# Designing an antibody Fv against a Proteus KTSC domain-containing protein

A protein surface that mixes oily and polar side chains poses a chemical problem: a binder must cover the nonpolar groups without depriving their polar neighbours of hydrogen bonds. The largely helical site on this KTSC domain-containing protein from Proteus is such a surface, with aromatic rings and a methionine among serines, glutamines and charged residues.

Target sequence: MDKIYIASSKIISVAYDYQTKMLEIDCKHGEQYRYKEVPFSIYQGLMASNSKKKFFHAMIEHKYPYN

Starting Fv: VH: QVQLVQSGAEVKKPGSSVKVSCKASGYNFNDYITSWVRQAPGQGLEYLGYIIPLADLTNYNEKFKGRVTITADKSTSTAYMELSSLRSEDTAVYYCARGEKLFKTKDKRYVWGQGTMVTVSS VL: DVVMTQSPLSLPVTLGQPASISCRSSQSVTTRDGIAFLNWFQQRPGQSPRRLIYKGSNRDSGVPDRFSGSGSGTDFTLKISRVEAEDVGVYYCMQDYYLPYTFGQGTKLEIK

Here is the predicted structure of the unmutated complex.
């Protein structure tokens, strides 16, 4: 699962595993979230968004289980 | 029942703009991507772009960059596609479609609106 | 953009006979673990399109089992085991792995 580094003030990198549907988000200040059961369309939307922070809060943060 | 109802046919002059509406009913509008596709007479399907209404996030086919604007009104479950600087080549039927689900839901069906004919002529 | 190339573009078929439509993508639309982001649509004359197949081989709800999809990577096939009169129309493949999503040019199925 390869990390993609983001030019964002909040999100540092994003990684997505197509097989497990796991979305890994590394945030500023060392926080990491591993979201489960994330459809490919959500990952695709995140990577296409102009504001990844805004997309994350609206579509991911409280919509999928994580650990 | 799941349904997408589009606004009526339009006749436009070159250089003007058109805005097509697409009202969704029978499902949670915010749970799906809404896509826009067009078809010129006698031609194939061409993808214009989509909106994720909950995030107000759009993605456009680069071919139409700068001329197409896709928006949504979540309170009325309605998507809009506006195409500006119209040319005769833009004469086509414009479809909206309920695309991929964004959250866990039983209904995966791809559902199309009835289409809106836009004719661009001088 | 991913170019989707269909073959044949015109397909005359005798009623009750099988039909096969090929779709090739300019780059792989299948994940490493075998998930194909490839769809098939049918458009009957004068109607909106209808999805038949998603993720390479899964029939959409209400689609007859005479329609089947197969393939992976760059090569995909839609098969109709026994063509019926209602199958007349144009068939499109579409990839939804890379943005923008792209369609094949269409295959017109006719009864001869």
């Amino acid at each position: 699962m390869d990390k993609i580094y983001i030019a964002s003030s909040k999100i540092i990198s994003v990684a997505y595993d197509y097989q497990t549907k796991m979305l890994e988000i590394d945030c500023k200040h060392g926080e990491q979230y591993r979201y489960k059961e994330v459809p490919f369309s959500i990952y695709q939307g995140l990577m296409a968004s102009n504001s990844k922070k805004k997309f994350f809060h609206a579509m991911i943060e409280h919509k999928y289980p994580y650990n | 029942q799941v349904q997408l109802v589009q606004s009526g046919a339009e006749v436009k002059k070159p250089g003007s703009s058109v805005k097509v509406s697409c009202k969704a009913s029978g499902y949670n509008f915010n749970d799906y991507i809404t896509s826009w596709v067009r078809q010129a007479p006698g031609q194939g399907l061409e993808y214009l772009g989509y909106i994720i209404p909950l995030a107000d996030l759009t993605n456009y086919n680069e071919k139409f960059k700068g001329r197409v604007t896709i928006t949504a009104d979540k309170s009325t479950s309605t998507a809009y596609m506006e195409l500006s600087s119209l040319r005769s080549e833009d004469t086509a039927v414009y479809y909206c479609a309920r695309g991929e689900k964004l959250f866990k839901t039983k209904d995966k069906r791809y559902v199309w609106g009835q289409g809106t004919m836009v004719t661009v002529s001088s | 953009d991913v170019v989707m190339t269909q073959s044949p573009l015109s397909l005359p078929v005798t009623l009750g006979q099988p039909a096969s439509i090929s779709c090739r993508s300019s780059q792989s639309v299948t994940t490493r673990d075998g998930i194909a982001f490839l769809n098939w649509f049918q458009q009957r004359p004068g109607q909106s399109p209808r999805r038949l197949i998603y993720k390479g081989s899964n029939r959409d709800s209400g689609v007859p089992d005479r329609f089947s999809g197969s393939g992976s990577g760059t090569d995909f096939t839609l098969k109709i085991s026994r063509v019926e009169a209602e199958d007349v129309g144009v068939y499109y493949c579409m990839q939804d792995y890379y943005l923008p999503y792209t369609f094949g040019q269409g295959t017109k199925l006719e009864i001869k």

All structures and binding outcomes described here were computed by a structure prediction model, not measured. HC and LC mark the antibody's heavy and light chains, each numbered sequentially. Every mutant was made from and compared with the parent, meaning the best design up to that point.

(1) HC E100->T ranked about level with the parent and was not kept. The glutamate in CDR-H3 rested against target S41, and threonine did the same. This contact apparently required neither a negative charge nor a long side chain.

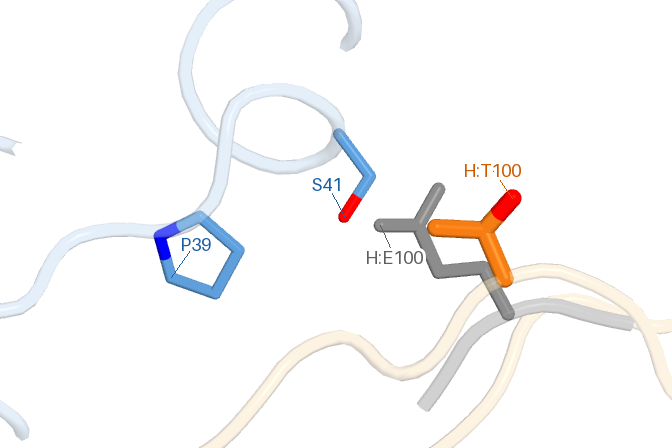
HC E100->T beside target P39 and S41, with the old side chain in gray, the new one in orange and target residues in blue. The close-ups each come from a single predicted structure, whose polar contacts are dashed; some don't hold up in repeat predictions, and the text doesn't count them.

(2) HC A55->V / HC L57->V / LC F37->I underperformed in silico. In the parent's CDR-H2, HC A55 lay against target F55 and M59, and HC L57 against target S49 and F55, while LC F37 in CDR-L1 met target F40. The mutant could not be placed reliably on the target. All the new side chains branch close to the backbone and may have fitted poorly despite being nonpolar, but no single mutation could be blamed.

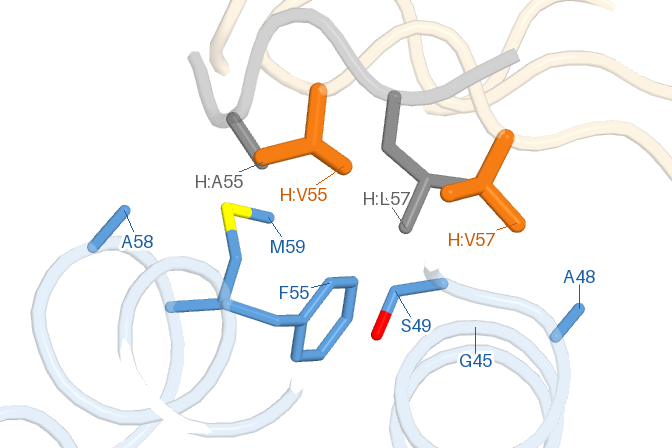
HC L57->V and HC A55->V with target G45, A48, S49, F55, A58 and M59.

(3) With HC E100->D, predicted binding was weaker. Glutamate had touched target S41, whereas the aspartate mutant had no dependable bound arrangement. Since threonine was tolerated, shortening alone was an unlikely cause. Aspartate holds its charge nearer the backbone, where it may have been harder to keep hydrated.

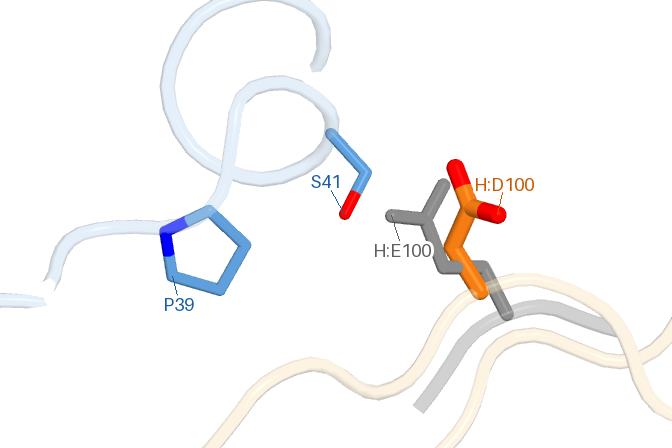
HC E100->D near target P39 and S41.

(4) LC Y97->V scored below the parent. This CDR-L3 tyrosine lay against target Y18 and F40 and made a backbone hydrogen bond to target Q44. The mutant's placement was uncertain, but valine probably lacked the reach and flat face needed to cover those aromatic neighbours.

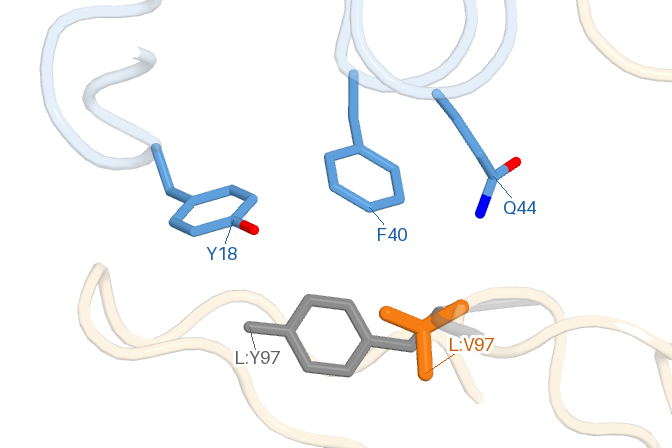
LC Y97->V laid onto the parent's pose, with target Y18, F40 and Q44.

(5) The modelled interface deteriorated with LC D33->F. The aspartate in CDR-L1 had contacted target Q19, and no trustworthy geometry emerged for its replacement. A bulky nonpolar ring may have been a poor substitute for a small, well-hydrated group beside a glutamine.

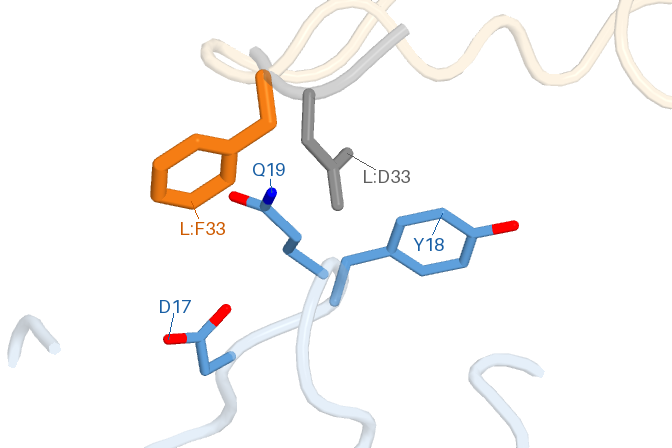
LC D33->F alongside target D17, Y18 and Q19.

(6) LC T31->D ranked worse. Threonine, also in CDR-L1, sat against target Y18, while the aspartate mutant's contacts could not be established. A carboxylate is costly to strip of water, so it plausibly suited an aromatic neighbour less well than the neutral, partly nonpolar threonine.

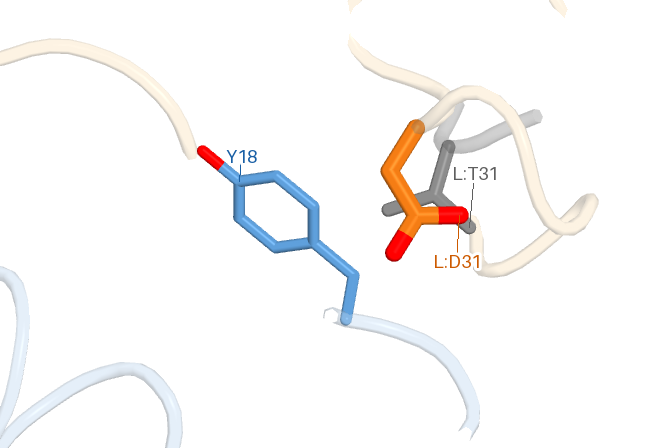
LC T31->D next to target Y18.

(7) LC D33->N gave weaker predicted binding. The model did not settle on a complex, leaving the fate of the contact with target Q19 unknown. Asparagine nearly matches aspartate in size, so bulk could not account for both losses at this position. The carboxylate itself may have mattered, perhaps for loop shape, although the contact did not show why.

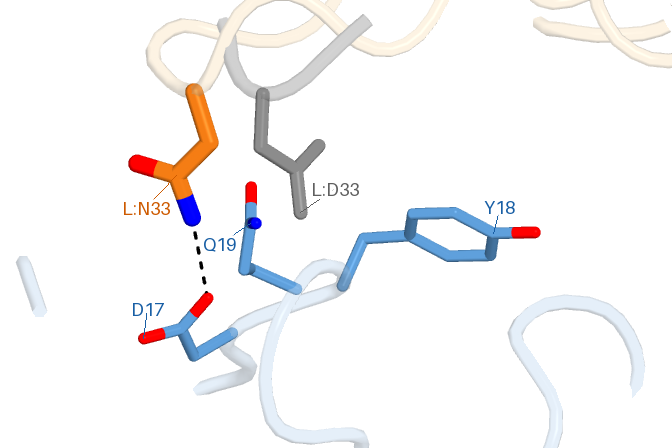
LC D33->N with target D17, Y18 and Q19.

(8) HC I33->N underperformed the parent in silico. The isoleucine in CDR-H1 only grazed target S41, and the mutant had no well-defined position on the target. So marginal a contact did not explain the result, and an indirect effect on the neighbouring loops remained possible.

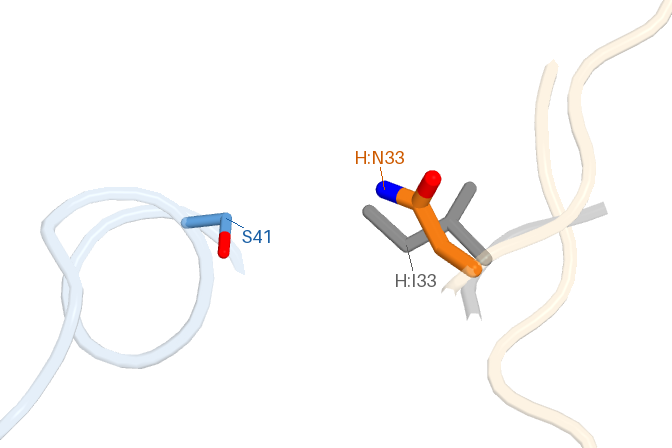
HC I33->N near target S41.

(9) LC T31->M left predicted binding essentially unchanged and was not adopted. Methionine leaned on target Y18 as threonine had. Read together with the aspartate mutant, this suggested that the position accepted extra length more readily than a negative charge.

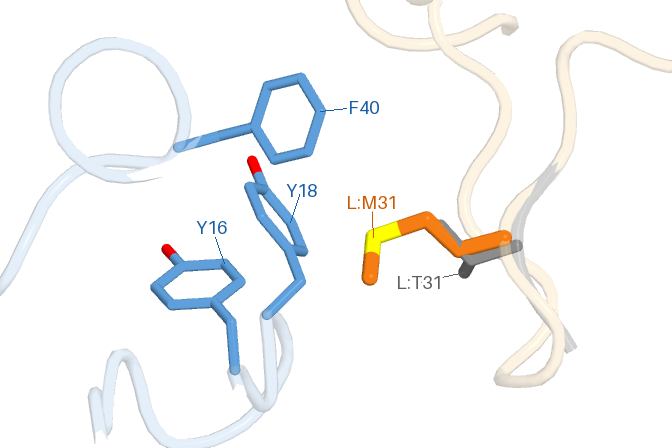
LC T31->M with target Y16, Y18 and F40, the parent laid onto the mutant's pose.

(10) LC F37->V scored on a par with the parent, which stayed in place. Phenylalanine had contacted target F40, but the valine mutant could not be positioned with confidence. The tie was therefore weak evidence that the ring was dispensable, since a similar rank need not mean a preserved interface.

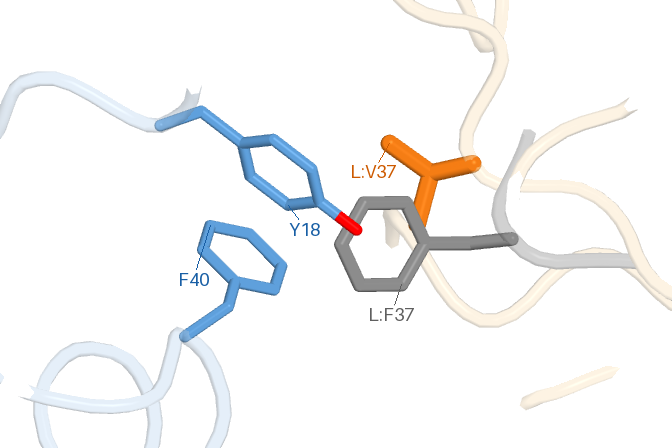
LC F37->V beside target Y18 and F40.

(11) For HC F103->V, predicted binding was weaker. The CDR-H3 phenylalanine spanned target M59, K63 and Y64, whose thioether, hydrocarbon stem and ring can all accommodate an aromatic partner. The mutant yielded no reliable complex. Valine was probably too short to bridge these residues.

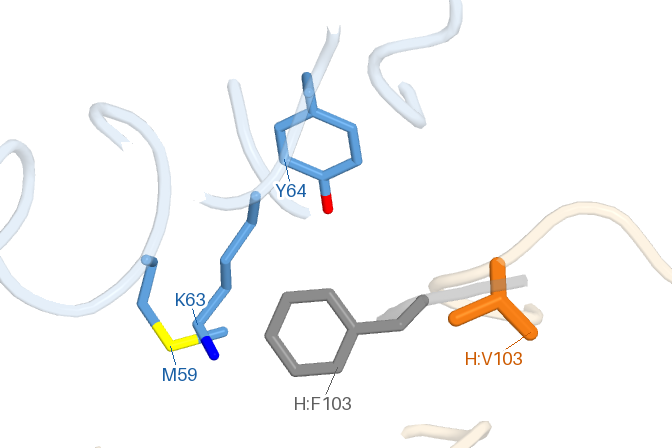
HC F103->V with target M59, K63 and Y64.

(12) HC L102->F ranked worse than the parent. The leucine, in the same loop, nestled against target I42 and formed a backbone hydrogen bond to target Y64. Where the phenylalanine would sit was unresolved. Because a backbone hydrogen bond holds the chain at a set distance, there may have been little room for a wider, rigid side chain.

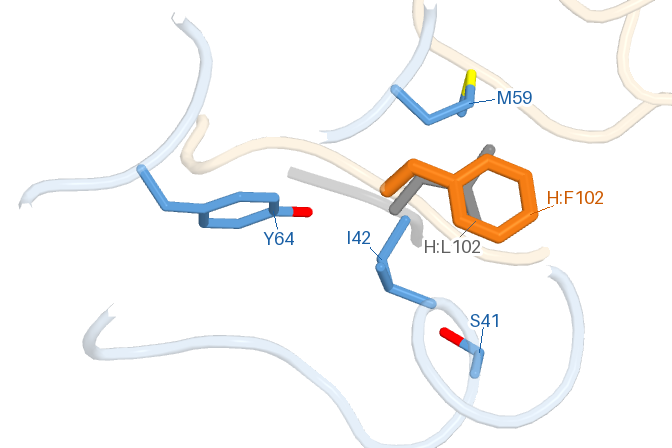
HC L102->F among target S41, I42, M59 and Y64.

(13) LC Y97->F outperformed the parent in silico and became the new parent. Phenylalanine preserved the contacts with target Y18 and F40 and the backbone hydrogen bond to target Q44, so no new contact explained the gain. Given the earlier loss with valine, the ring seemed to be the useful part of tyrosine. Its hydroxyl may have carried a cost in this aromatic patch.

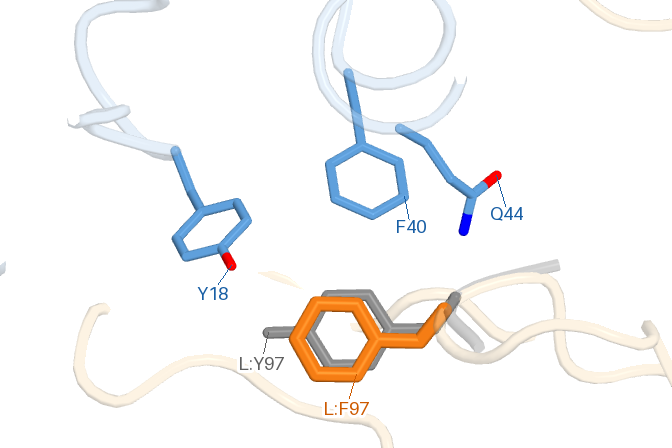
LC Y97->F with target Y18, F40 and Q44.

(14) HC A55->Y scored far below the parent. Alanine had fitted against target F55 and M59 with only a methyl group, and with tyrosine the model found no convincing way to seat the antibody. CDR-H2 probably approached the target helix too closely here to admit a ring.

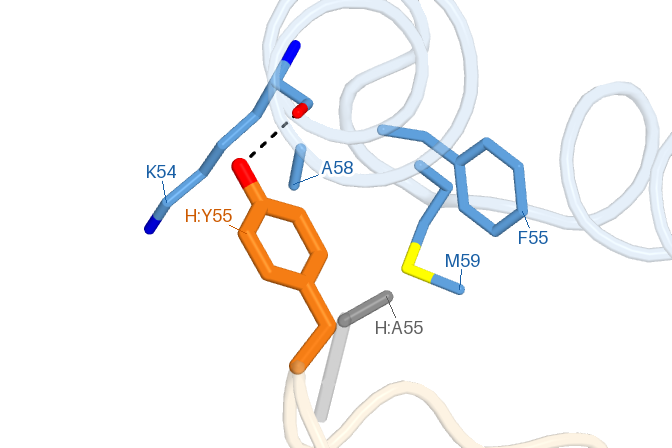
HC A55->Y beside target K54, F55, A58 and M59.

(15) With HC L57->F the modelled interface improved, and the mutation was carried forward alongside LC Y97->F. Leucine had reached target S49 and F55. Phenylalanine retained both and extended to target G45 and A48, while elsewhere HC E100 gained a hydrogen bond to target S41. Glycine and alanine leave a shallow surface on a helix, which a flat ring plausibly covered better.

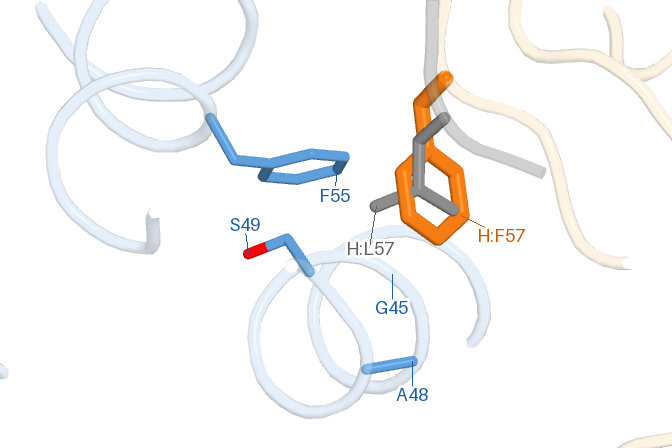
HC L57->F with target G45, A48, S49 and F55.

(16) HC I33->N / LC R32->N / LC D96->Y ranked far better, and all three mutations entered the parent. HC position 33 had no consistent target contact before or after. LC R32 had formed a salt bridge with target D2, whereas the asparagine made no lasting contact. In CDR-L3, LC D96 had only brushed target F40 and Q44, and the tyrosine made a backbone hydrogen bond to Q44. Elsewhere, HC K101 gained a backbone hydrogen bond to target S41 as HC E100 lost its hydrogen bond there, and HC L102 reached target M59. These shifts suggested that the loops had settled differently, but the credit could not be divided. HC I33->N had ranked worse alone in an earlier parent, so its effect either depended on context or was outweighed.

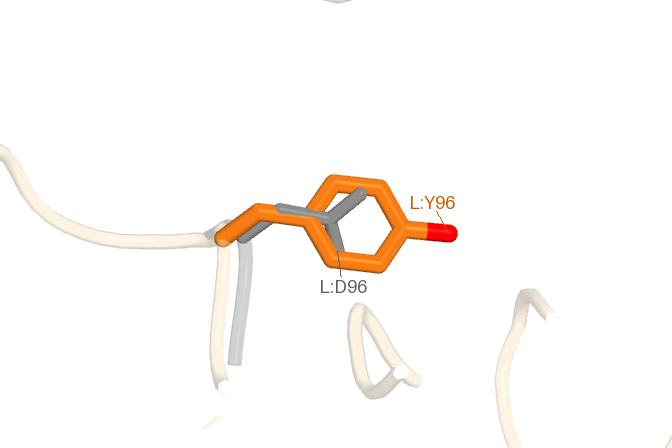
LC D96->Y, with no target residue near enough to be drawn.

(17) HC F57->S / LC K55->S / LC Y96->R ranked much the same as the parent and was not retained. HC S57 still touched target F55 but gave up target G45, A48 and S49. In CDR-L2, losing LC K55 removed a positive charge close to target K21, and the serine made no persistent contact. LC R96 kept the backbone hydrogen bond to target Q44. Relief of repulsion may have offset the lost packing, although neither effect was isolated in this mutant.

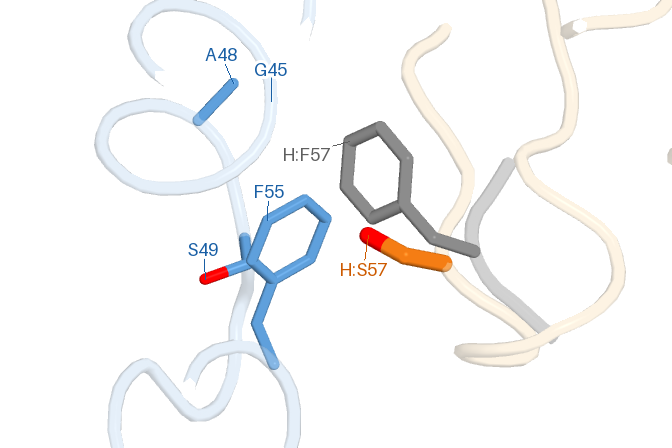
HC F57->S with target G45, A48, S49 and F55.

(18) LC L99->H made predicted binding far weaker. The CDR-L3 leucine had rested against target Q44, while histidine held no stable contact with the target. Leucine may have shielded the hydrogen bonds around that glutamine, a role that the more polar, differently shaped imidazole would fill poorly.

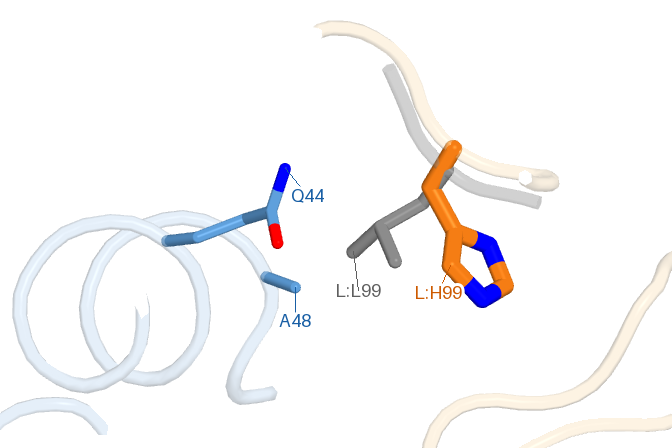
LC L99->H near target Q44 and A48.

The best design overall was mutant 16, carrying HC I33->N / HC L57->F / LC R32->N / LC D96->Y / LC Y97->F. It ranked far better than the starting Fv, and its interface was predicted with confidence.

Final Fv: VH: QVQLVQSGAEVKKPGSSVKVSCKASGYNFNDYNTSWVRQAPGQGLEYLGYIIPLADFTNYNEKFKGRVTITADKSTSTAYMELSSLRSEDTAVYYCARGEKLFKTKDKRYVWGQGTMVTVSS VL: DVVMTQSPLSLPVTLGQPASISCRSSQSVTTNDGIAFLNWFQQRPGQSPRRLIYKGSNRDSGVPDRFSGSGSGTDFTLKISRVEAEDVGVYYCMQYFYLPYTFGQGTKLEIK

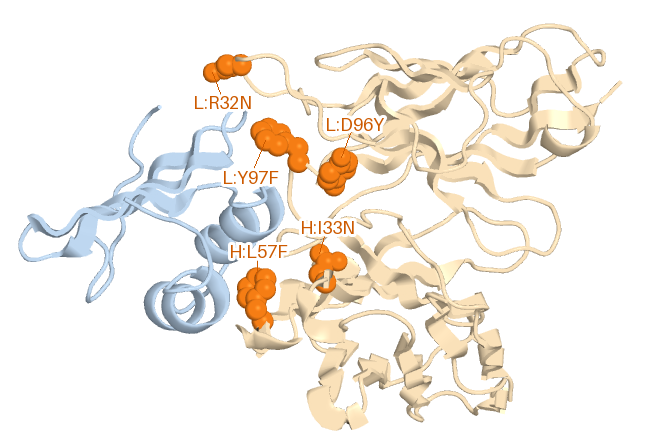
The whole final complex, with the target in pale blue, the antibody in pale orange and side chains that differ from the start as orange spheres.

Against this target, the predictions favored nonpolar side chains closely matched to the available space. Around target F55 and M59, CDR-H2 supplied aliphatic HC I52 and L54, a small HC A55, and an aromatic HC F57 that extended over target G45 and A48. In CDR-H3, the preferred residues were leucine at HC 102, against target I42 and M59, and a ring at HC 103, against target M59, K63 and Y64. Backbone hydrogen bonds to target S41 and Y64 and a salt bridge from HC K104 to target E37 completed that loop's hold.

On the light chain, the predictions favored phenylalanine at LC 97 facing target Y18 and F40, supported by LC F37, LC I35 and a neutral residue at LC 31. Target Q44 was the polar centre, with backbone hydrogen bonds to LC Y96 and F97, a hydrogen bond to LC Y101 and nonpolar cover from LC L99. Aspartate remained the best residue tried at LC 33, despite lying near the like charge of target D17 in the final model.

The predictions disfavored a bulky ring at HC 55 or HC 102, valine in place of the ring at HC 103 or LC 97, aspartate at HC 100 or LC 31, and histidine at LC 99. The largest predicted losses came at HC 55 and LC 99, where the small alanine and the nonpolar leucine were most worth preserving.